# A nanobody against an anti-sigma factor antagonist

The target is an anti-sigma factor antagonist from Acidobacteriota, possibly a single domain of it.

Target sequence: MRITARFADDIAIVSLSGKFLAGSDGPYLRQKVKDFIDAGTKKLVIDFADVPYIDSTGLGFLAGTRVTAQNASVRMVLSNINVHVRKILDDVKLSQFFVIAPDEAAALAKVNELEPATPDSPPEAAAPKPRGRKAAANPTEPS

Starting nanobody, numbered sequentially along its chain like the target: QVQLVESGGGLVQPGRSLRLSCAASGYTIGGDVMAWYRQAPGKQRELVASILGISLAAYADSVKGRFTISRDNGKNTVYLQMNSLKPEDTAVYYCNVILRGYWGQGTQVTVSS

Computed backbone of the complex, before any changes:
Amino acid sequence: MRITARFADDIAIVSLSGKFLAGSDGPYLRQKVKDFIDAGTKKLVIDFADVPYIDSTGLGFLAGTRVTAQNASVRMVLSNINVHVRKILDDVKLSQFFVIAPDEAAALAKVNELEPATPDSPPEAAAPKPRGRKAAANPTEPS
Amino acid sequence: QVQLVESGGGLVQPGRSLRLSCAASGYTIGGDVMAWYRQAPGKQRELVASILGISLAAYADSVKGRFTISRDNGKNTVYLQMNSLKPEDTAVYYCNVILRGYWGQGTQVTVSS
């Protein structure tokens, strides 16, 4: 599976391409998301447009990524989930832990409407997110 | 060897509370979705509650507002606090690691006058 990233304003868009299976794919996705979070990203879209299949190990890593986002008060939306992947999520009762949008435009709109996630531990009293002096966290977009 | 051991079941009157515990051994539960299922006599097993991380919880409609799932990763344990118990909550309750297929032996909860 290939992982690429781009930004739309302050939204990190992580595009996945290929089967989401056991091996290094899950740890790499979680590390990539952590890197964006560490750089100050608060809005994340994970794009499944080119993901035809996910297995139970891939589901575990996706669930772990959801927790990582929750702990960092990062809003997360999944986009372009095909019928096969959606059925897998529904069958294992995981779909309720994710916000799913039909396409990228809907995902971008949805991630802007969500309230910031509440961390698993009590948050600091609604403090402003720490912003360095700058704009987007990690503006790299490989092609 | 993975073991999930449920405890805390019993016979209680309607409106009372029970707290179920699920202690895991041979397996660290911190990375998985943990769930409580229940099965009443003659019925299919149904999902009661599930938890992802420490605070991402989901509930069956029939238990929303009455049951609370929680976890203590330091004790490798998952809990189900069951308040305002009703006769229809009578079942064997099972702890489960979703995606791994690990199940406990179950603990009986009986709610009866």

None of these binders has been made or tested, and all structures and binding effects are predictions.

## The three CDR loops

The first mutant has aspartate in place of Val33 in CDR1 and alanine in place of Leu52 in CDR2. Val33 rests on the target's Leu94, and Leu52 on its Ala63, Arg66, Val67 and Phe97. With these swaps engineered in, the target is predicted to find the binder a far looser partner. No reliable pose emerges. Adding charge and removing bulk could each spoil this largely hydrophobic contact.

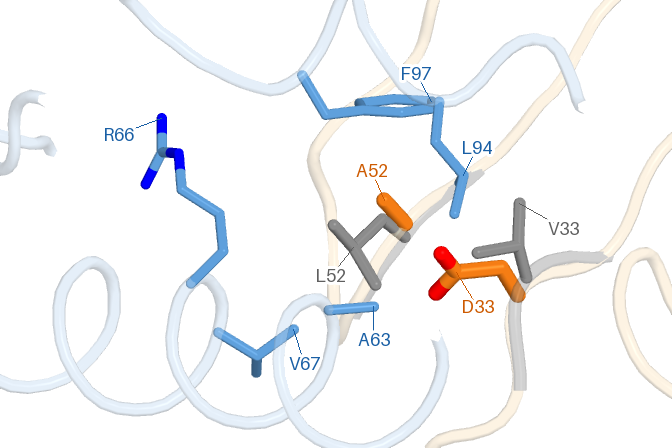
Aspartate for Val33 and alanine for Leu52, overlaid on the earlier pose near the target's Val67, Leu94 and Phe97, with old side chains gray, new ones orange and target residues blue. Here and below, any dashes link polar atoms that lie close in one sampled model; the discussion ignores those that don't recur across predictions.

The next mutant puts glutamate in place of Ile54 and aspartate in place of Leu99. Ile54 lies against the target's Asp120 and forms a backbone hydrogen bond with it, while Leu99, in CDR3, touches the target's Leu59, Val92 and Leu94. Once these swaps are introduced, the predicted interaction weakens. The binder's placement is uncertain, but one new acid would probably face another acid, and the other a nonpolar patch.

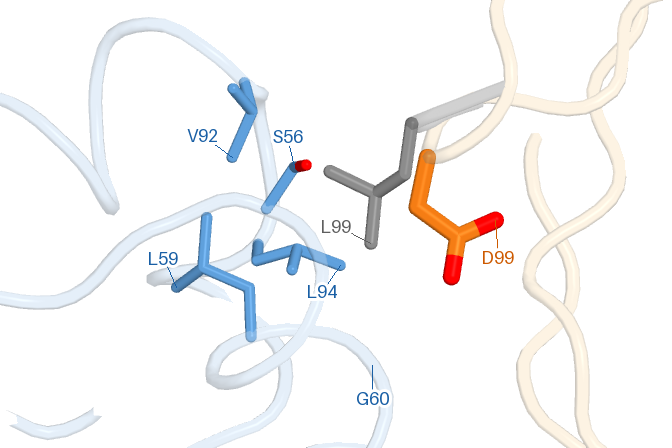
Aspartate for Leu99, overlaid on the earlier pose beside the target's Leu59, Val92 and Leu94.

Another mutant has asparagine in place of Gly53, which grazes the target's Val67 and Asp120, and lysine in place of Ile54, which sits against that aspartate. This binder is expected to engage the target less tightly than the starting design does. It has no dependable pose. Lysine might pair with an acid, but any such benefit may be outweighed by lost packing or by crowding where the glycine was.

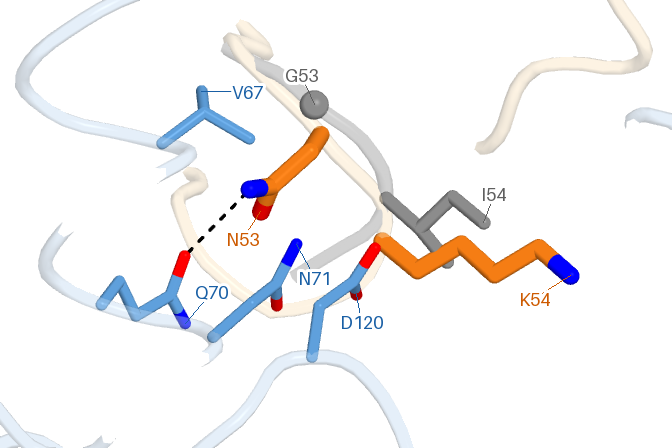
Asparagine for Gly53 and lysine for Ile54, near the target's Val67, Gln70 and Asp120.

Now consider tyrosine in place of both Val33 and Ile54, which touch the target's Leu94 and Asp120, respectively. Adding these swaps should make predicted binding tighter, and the mutant becomes the current lead. The binder repositions, with Tyr33 lying against the target's Leu94 and Phe97 and hydrogen bonding to the backbone of its Val92 and Lys93. Tyr54 keeps the backbone bond to the target's Asp120 and rests on its Ser121 and Pro122. Both rings plausibly help by covering more surface, though this mutant cannot apportion the credit.

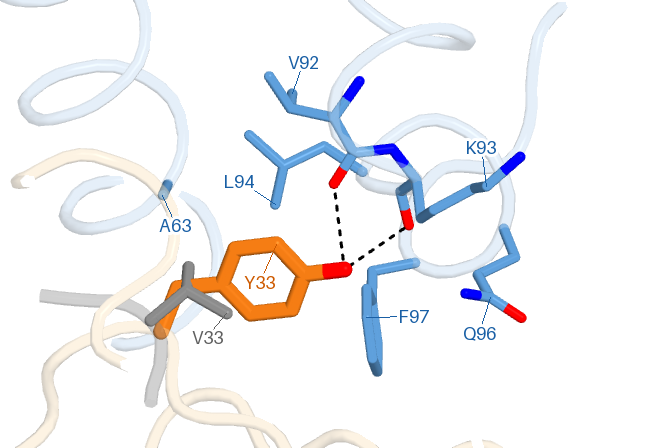
Tyrosine for Val33, beside the target's Val92, Lys93, Leu94 and Phe97.

## Around the target's Phe97

The binder's Ala58 sits against the target's Gln96 and Phe97, and the next mutant has asparagine in its place. Modelling suggests that this swap hinders recognition of the target. Asn58 keeps both neighbors and even adds a hydrogen bond to Gln96, so the contacts do not explain the loss. Stripping water from the amide may cost more than the bond returns.

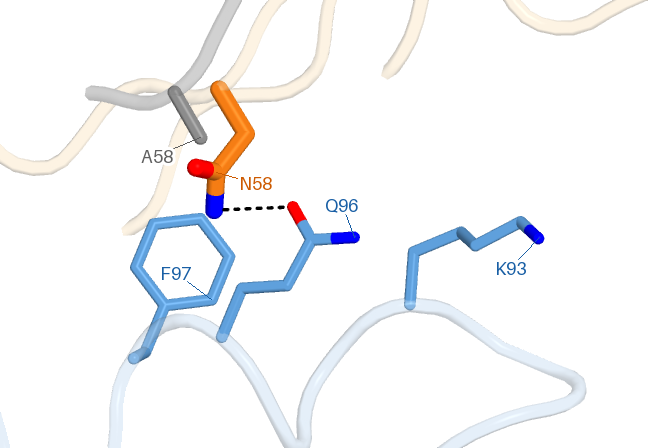
Asparagine for Ala58, beside the target's Lys93, Gln96 and Phe97.

Methionine in place of Tyr33 exchanges a ring for a flexible chain where the binder meets the target's Leu94, Phe97 and nearby backbone. For this mutant, the interface is predicted to bind worse than the current lead's. In an altered pose, Met33 touches the target's Lys93, Leu94 and Phe97, but the hydrogen bonds are gone. Nonpolar contact alone seems unable to replace the tyrosine.

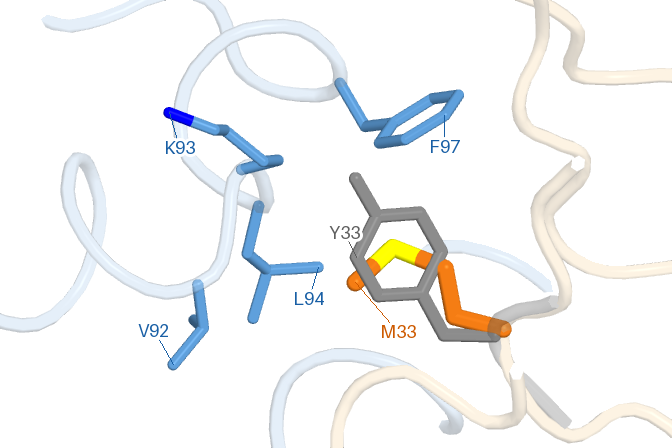
Methionine for Tyr33 near the target's Lys93, Leu94 and Phe97, with the earlier binder overlaid on the new pose.

The next mutant has glutamate in place of Tyr33 and aspartate in place of Ala57. Tyr33 both packs and hydrogen bonds around the target's Leu94, whereas Ala57 only brushes its Phe97. If these swaps are built in, the target is expected to find the binder a much looser partner. No trustworthy pose results. Losing the ring and bringing negative charges toward a hydrophobic surface are both plausible causes.

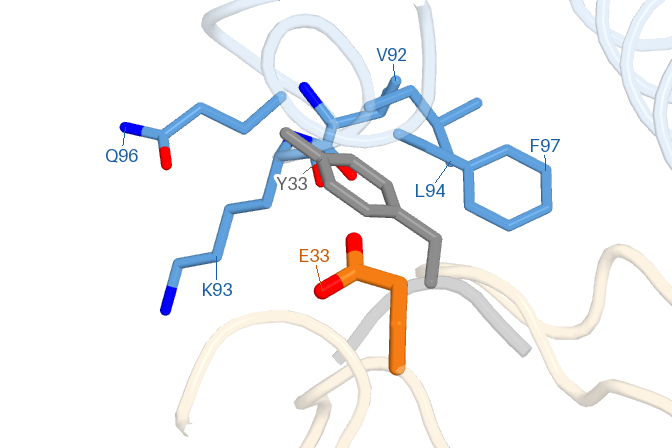
Glutamate for Tyr33, near the target's Val92, Lys93, Leu94 and Phe97.

The binder's Leu56 lies against the target's Arg66, Gln70 and Phe97. Once serine is introduced in its place, the computed interaction weakens greatly. The binder moves, and its Ser56 hydrogen bonds to Arg66 and still touches Phe97, but no longer packs against Arg66 or Gln70. The leucine probably covers the nonpolar stems of those side chains, a job that a small hydroxyl cannot do.

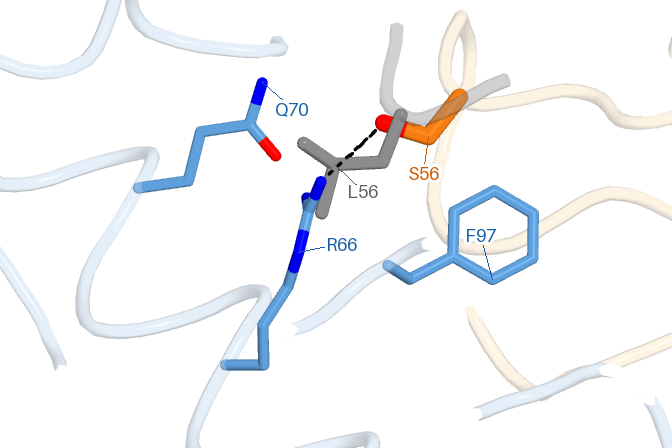
Serine for Leu56, among the target's Arg66, Gln70 and Phe97.

Next come lysine in place of Tyr33, whose ring rests on the target's Leu94 and Phe97, and leucine in place of Ser50, at the fringe of its Gln96 and Phe97. The binder bearing both is predicted to engage the target far less tightly than the current lead does. Its pose is unresolved. Lysine may bring charge into a nonpolar site, and leucine may need more room than is available.

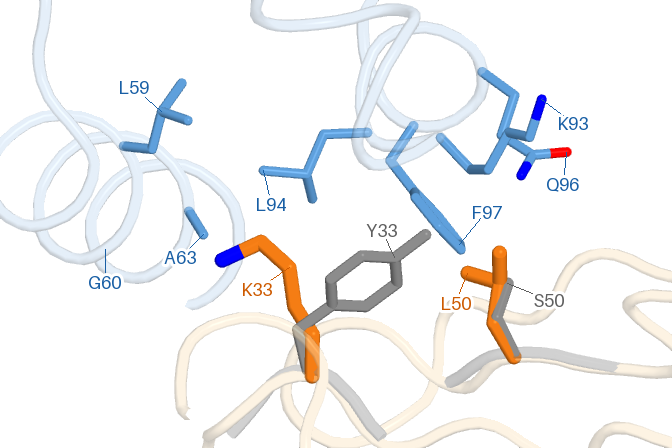
Lysine for Tyr33 and leucine for Ser50, overlaid on the earlier pose near the target's Leu94, Gln96 and Phe97.

Valine in place of Leu56 keeps a hydrocarbon side chain facing the target's Arg66, Gln70 and Phe97. This swap should make modelled binding much weaker. No convincing pose is found. Valine is shorter and branches closer to the backbone, so this result and the serine one together suggest that the site needs leucine's reach and shape.

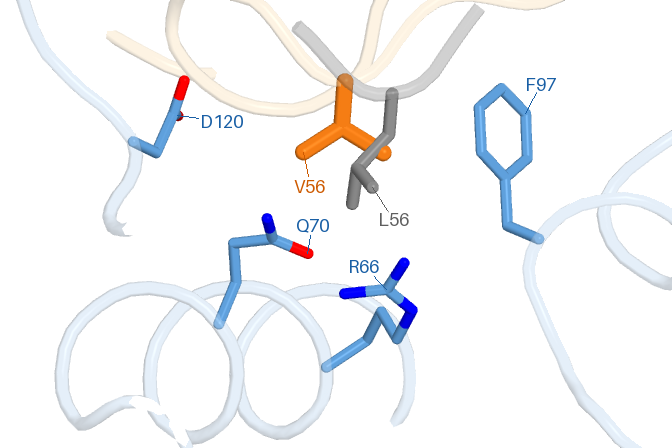
Valine for Leu56, near the target's Arg66, Gln70 and Phe97.

## Beside the target's Val67 and Leu59

Gly31, in CDR1, makes only glancing contact with the target's Val67, and this mutant has aspartate in its place. Modelling suggests that the swap enhances recognition of the target, so it joins the two tyrosines in the current lead. The pose adjusts, and Asp31 settles against Val67. An acid is no obvious partner for valine, and the gain may owe more to the repositioning than to this contact.

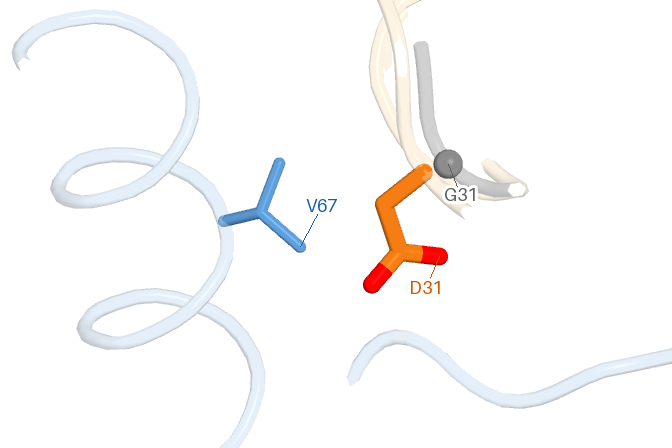
Aspartate for Gly31, beside the target's Val67.

The following mutant has asparagine in place of Leu52 and aspartate in place of Gly53. Leu52 nestles among the target's Ala63, Arg66, Val67 and Phe97, while Gly53 skims its Val67 and Asp120. For this pair, the interface is predicted to bind far worse. The binder cannot be placed with confidence. A polar amide probably suits the leucine's surroundings poorly, and the new acid may repel Asp120.

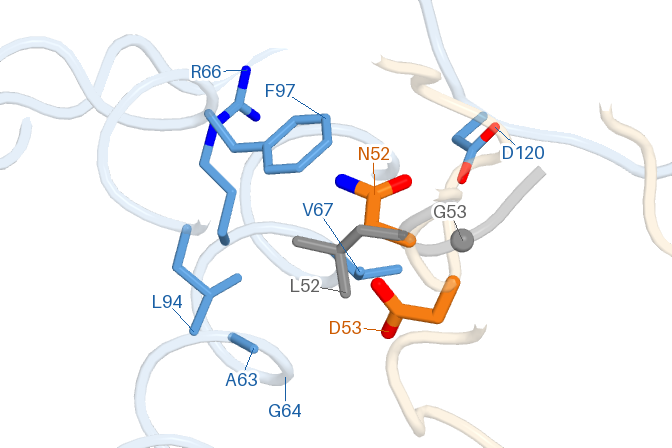
Asparagine for Leu52 and aspartate for Gly53, overlaid on the earlier pose near the target's Ala63, Val67, Phe97 and Asp120.

Alanine in place of Leu99 trims the CDR3 side chain that touches the target's Leu59, Val92 and Leu94. With this swap engineered in, the target is predicted to find the binder a tighter partner, and the mutant becomes the current lead. Ala99 only grazes the target's Ser56, Leu59 and Gly60. However, the binder reseats, bringing its Tyr33 and framework Leu47 against the target's Val92, and its Ala58 against the target's Lys93. The leucine may have been propping the surfaces apart, and alanine makes room without the charge of the aspartate tried earlier.

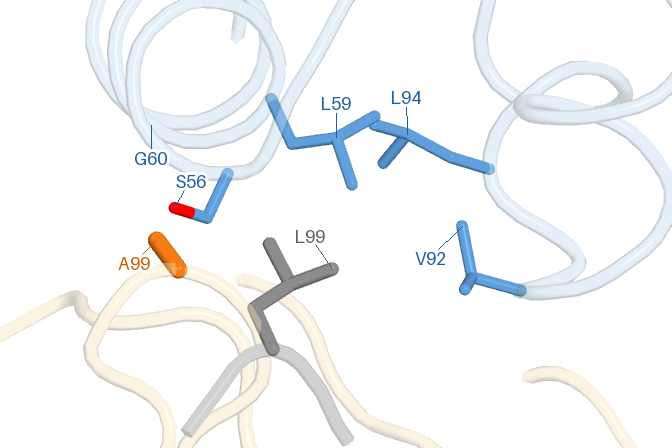
Alanine for Leu99, near the target's Ser56, Leu59, Gly60 and Val92.

## The CDR1 and CDR2 surface

Take isoleucine in place of Tyr33 together with proline in place of Ala57. Tyr33 now covers the target's Val92, Leu94 and Phe97 while keeping its hydrogen bonds, and Ala57 lightly touches the target's Gln96 and Phe97. Once these swaps are introduced, the predicted interaction weakens sharply. There is no reliable pose to inspect. Isoleucine lacks both ring and hydroxyl, and proline may distort CDR2.

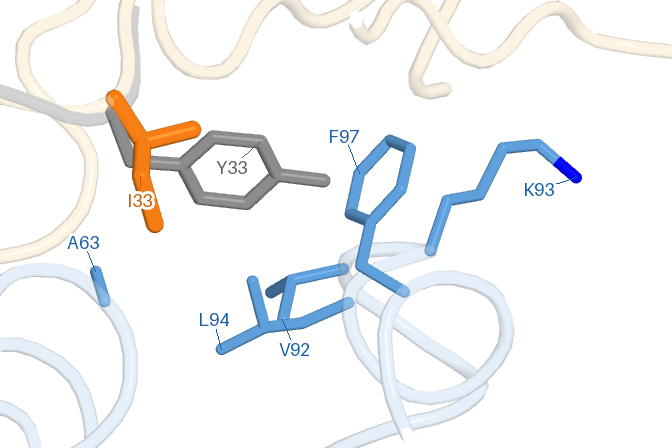
Isoleucine for Tyr33, overlaid on the earlier pose near the target's Val92, Lys93, Leu94 and Phe97.

Another mutant has phenylalanine in place of Asp31, which rests on the target's Val67, and histidine in place of Tyr54, which lies along its loop from Asp120 to Pro123. This binder is expected to engage the target less tightly than the current lead does. Phe31 hardly reaches Val67, and His54 keeps the backbone bond to Asp120 but loses Pro123. The binder's Leu56 also comes away from the target's Arg66. Thinner packing is a likely cause, though neither swap can be singled out.

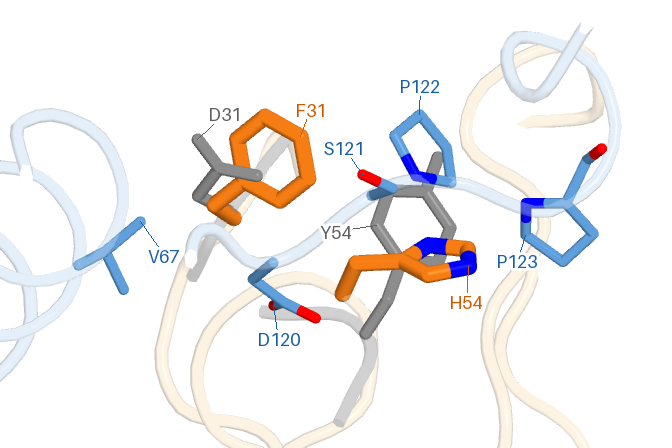
Phenylalanine for Asp31 and histidine for Tyr54, beside the target's Val67 and Asp120 to Pro123.

Valine in place of Tyr33 restores the starting residue where the ring meets the target's Val92, Lys93, Leu94 and Phe97. The swap should make predicted binding far weaker. Val33 reaches only Leu94 and the pose changes, so that the binder's Asp31, Leu47 and Ala58 leave the target's Val67, Val92 and Lys93, respectively. This single swap isolates the tyrosine's contribution and suggests that it also holds other contacts in register.

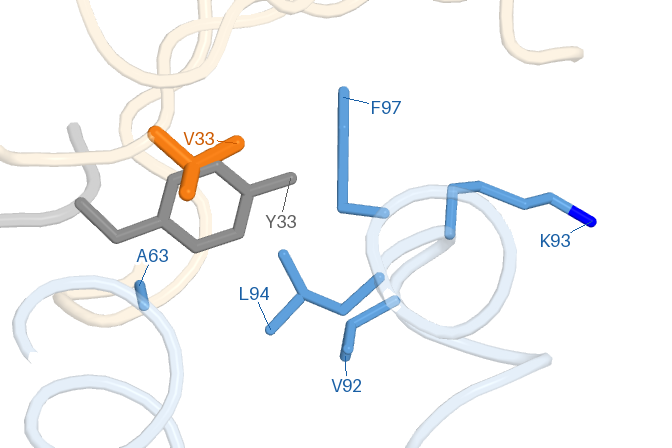
Valine for Tyr33, near the target's Val92, Leu94 and Phe97.

Glycine in place of Asp31 likewise restores a starting residue, removing the side chain that touches the target's Val67. Modelling suggests that this leaves recognition about the same, and the current lead keeps its aspartate. Gly31 again makes only faint contact with Val67. The earlier benefit of Asp31 may have become redundant once the binder reseated with Ala99.

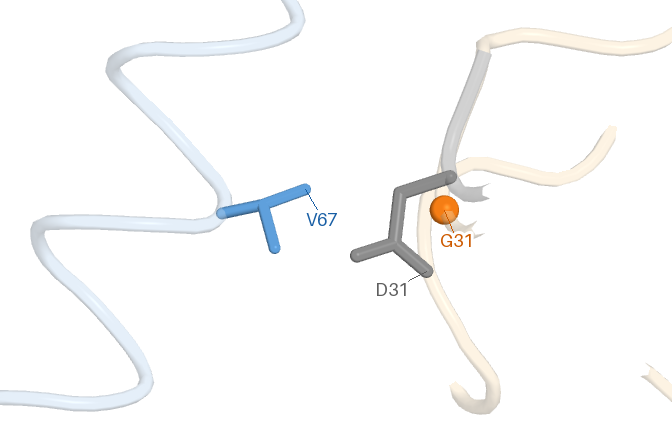
Glycine for Asp31, beside the target's Val67.

The next mutant has glutamine in place of Ala57 and phenylalanine in place of Tyr59. Ala57 sits at the margin of the target's Gln96 and Phe97, and Tyr59 at the margin of its Lys93. For this mutant, the interface is predicted to bind better, and both swaps are kept. The new residues remain just as peripheral, and the binder's Ala58 loses its packing against the target's Phe97. The contacts do not account for the gain.

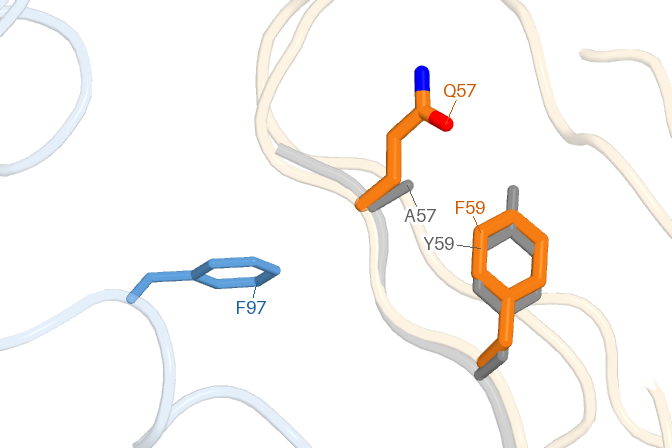
Glutamine for Ala57 and phenylalanine for Tyr59, with the target's Phe97.

## What the target wants from a binder

That mutant is the best design overall, carrying Asp31, Tyr33, Tyr54, Gln57, Phe59 and Ala99. It is predicted to bind far better than the starting nanobody, and its interface is modelled with confidence.

Final sequence: QVQLVESGGGLVQPGRSLRLSCAASGYTIGDDYMAWYRQAPGKQRELVASILGYSLQAFADSVKGRFTISRDNGKNTVYLQMNSLKPEDTAVYYCNVIARGYWGQGTQVTVSS

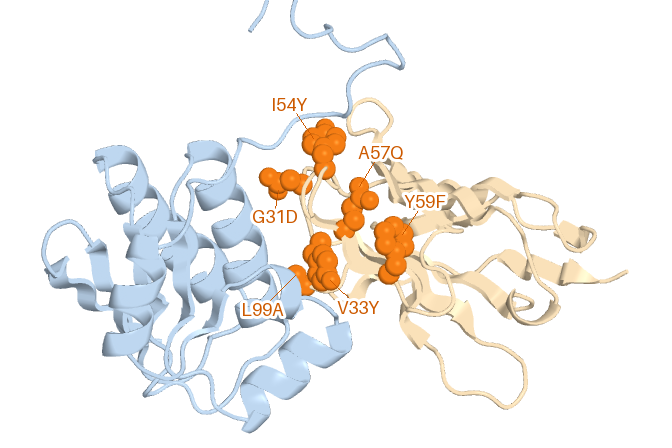
The final complex, with the target pale blue, the binder pale orange and the side chains that differ from the start as orange spheres.

The predictions favor shaped, largely nonpolar side chains against the target's helices. Tyrosine at binder position 33 covers the target's Val92, Leu94 and Phe97 and hydrogen bonds to the adjoining backbone, while the binder's Leu47 and Ile98 add packing on Val92. Leucine at binder position 56 fits against the target's Arg66, Gln70 and Phe97. Leucine at 52 covers the target's Ala63, Arg66, Val67 and Phe97, though it was only ever replaced alongside another swap.

Along the target's loop from Asp120 to Pro123, the favored binder offers a tyrosine ring at position 54 and backbone hydrogen bonds from positions 54 and 55, with its Ser55 also bonding to the target's Gln70 and Asp120. Small alanines are preferred at binder positions 58 and 99. Asp31 appears dispensable, and Gln57 and Phe59 are supported only as a pair.

The predictions argue against replacing the binder's Tyr33, shortening its Leu56, or accepting a polar side chain merely because it gains a hydrogen bond. On the weaker evidence of paired swaps, they also discourage enlarging its Gly53 and placing charges at positions 33, 54 and 99.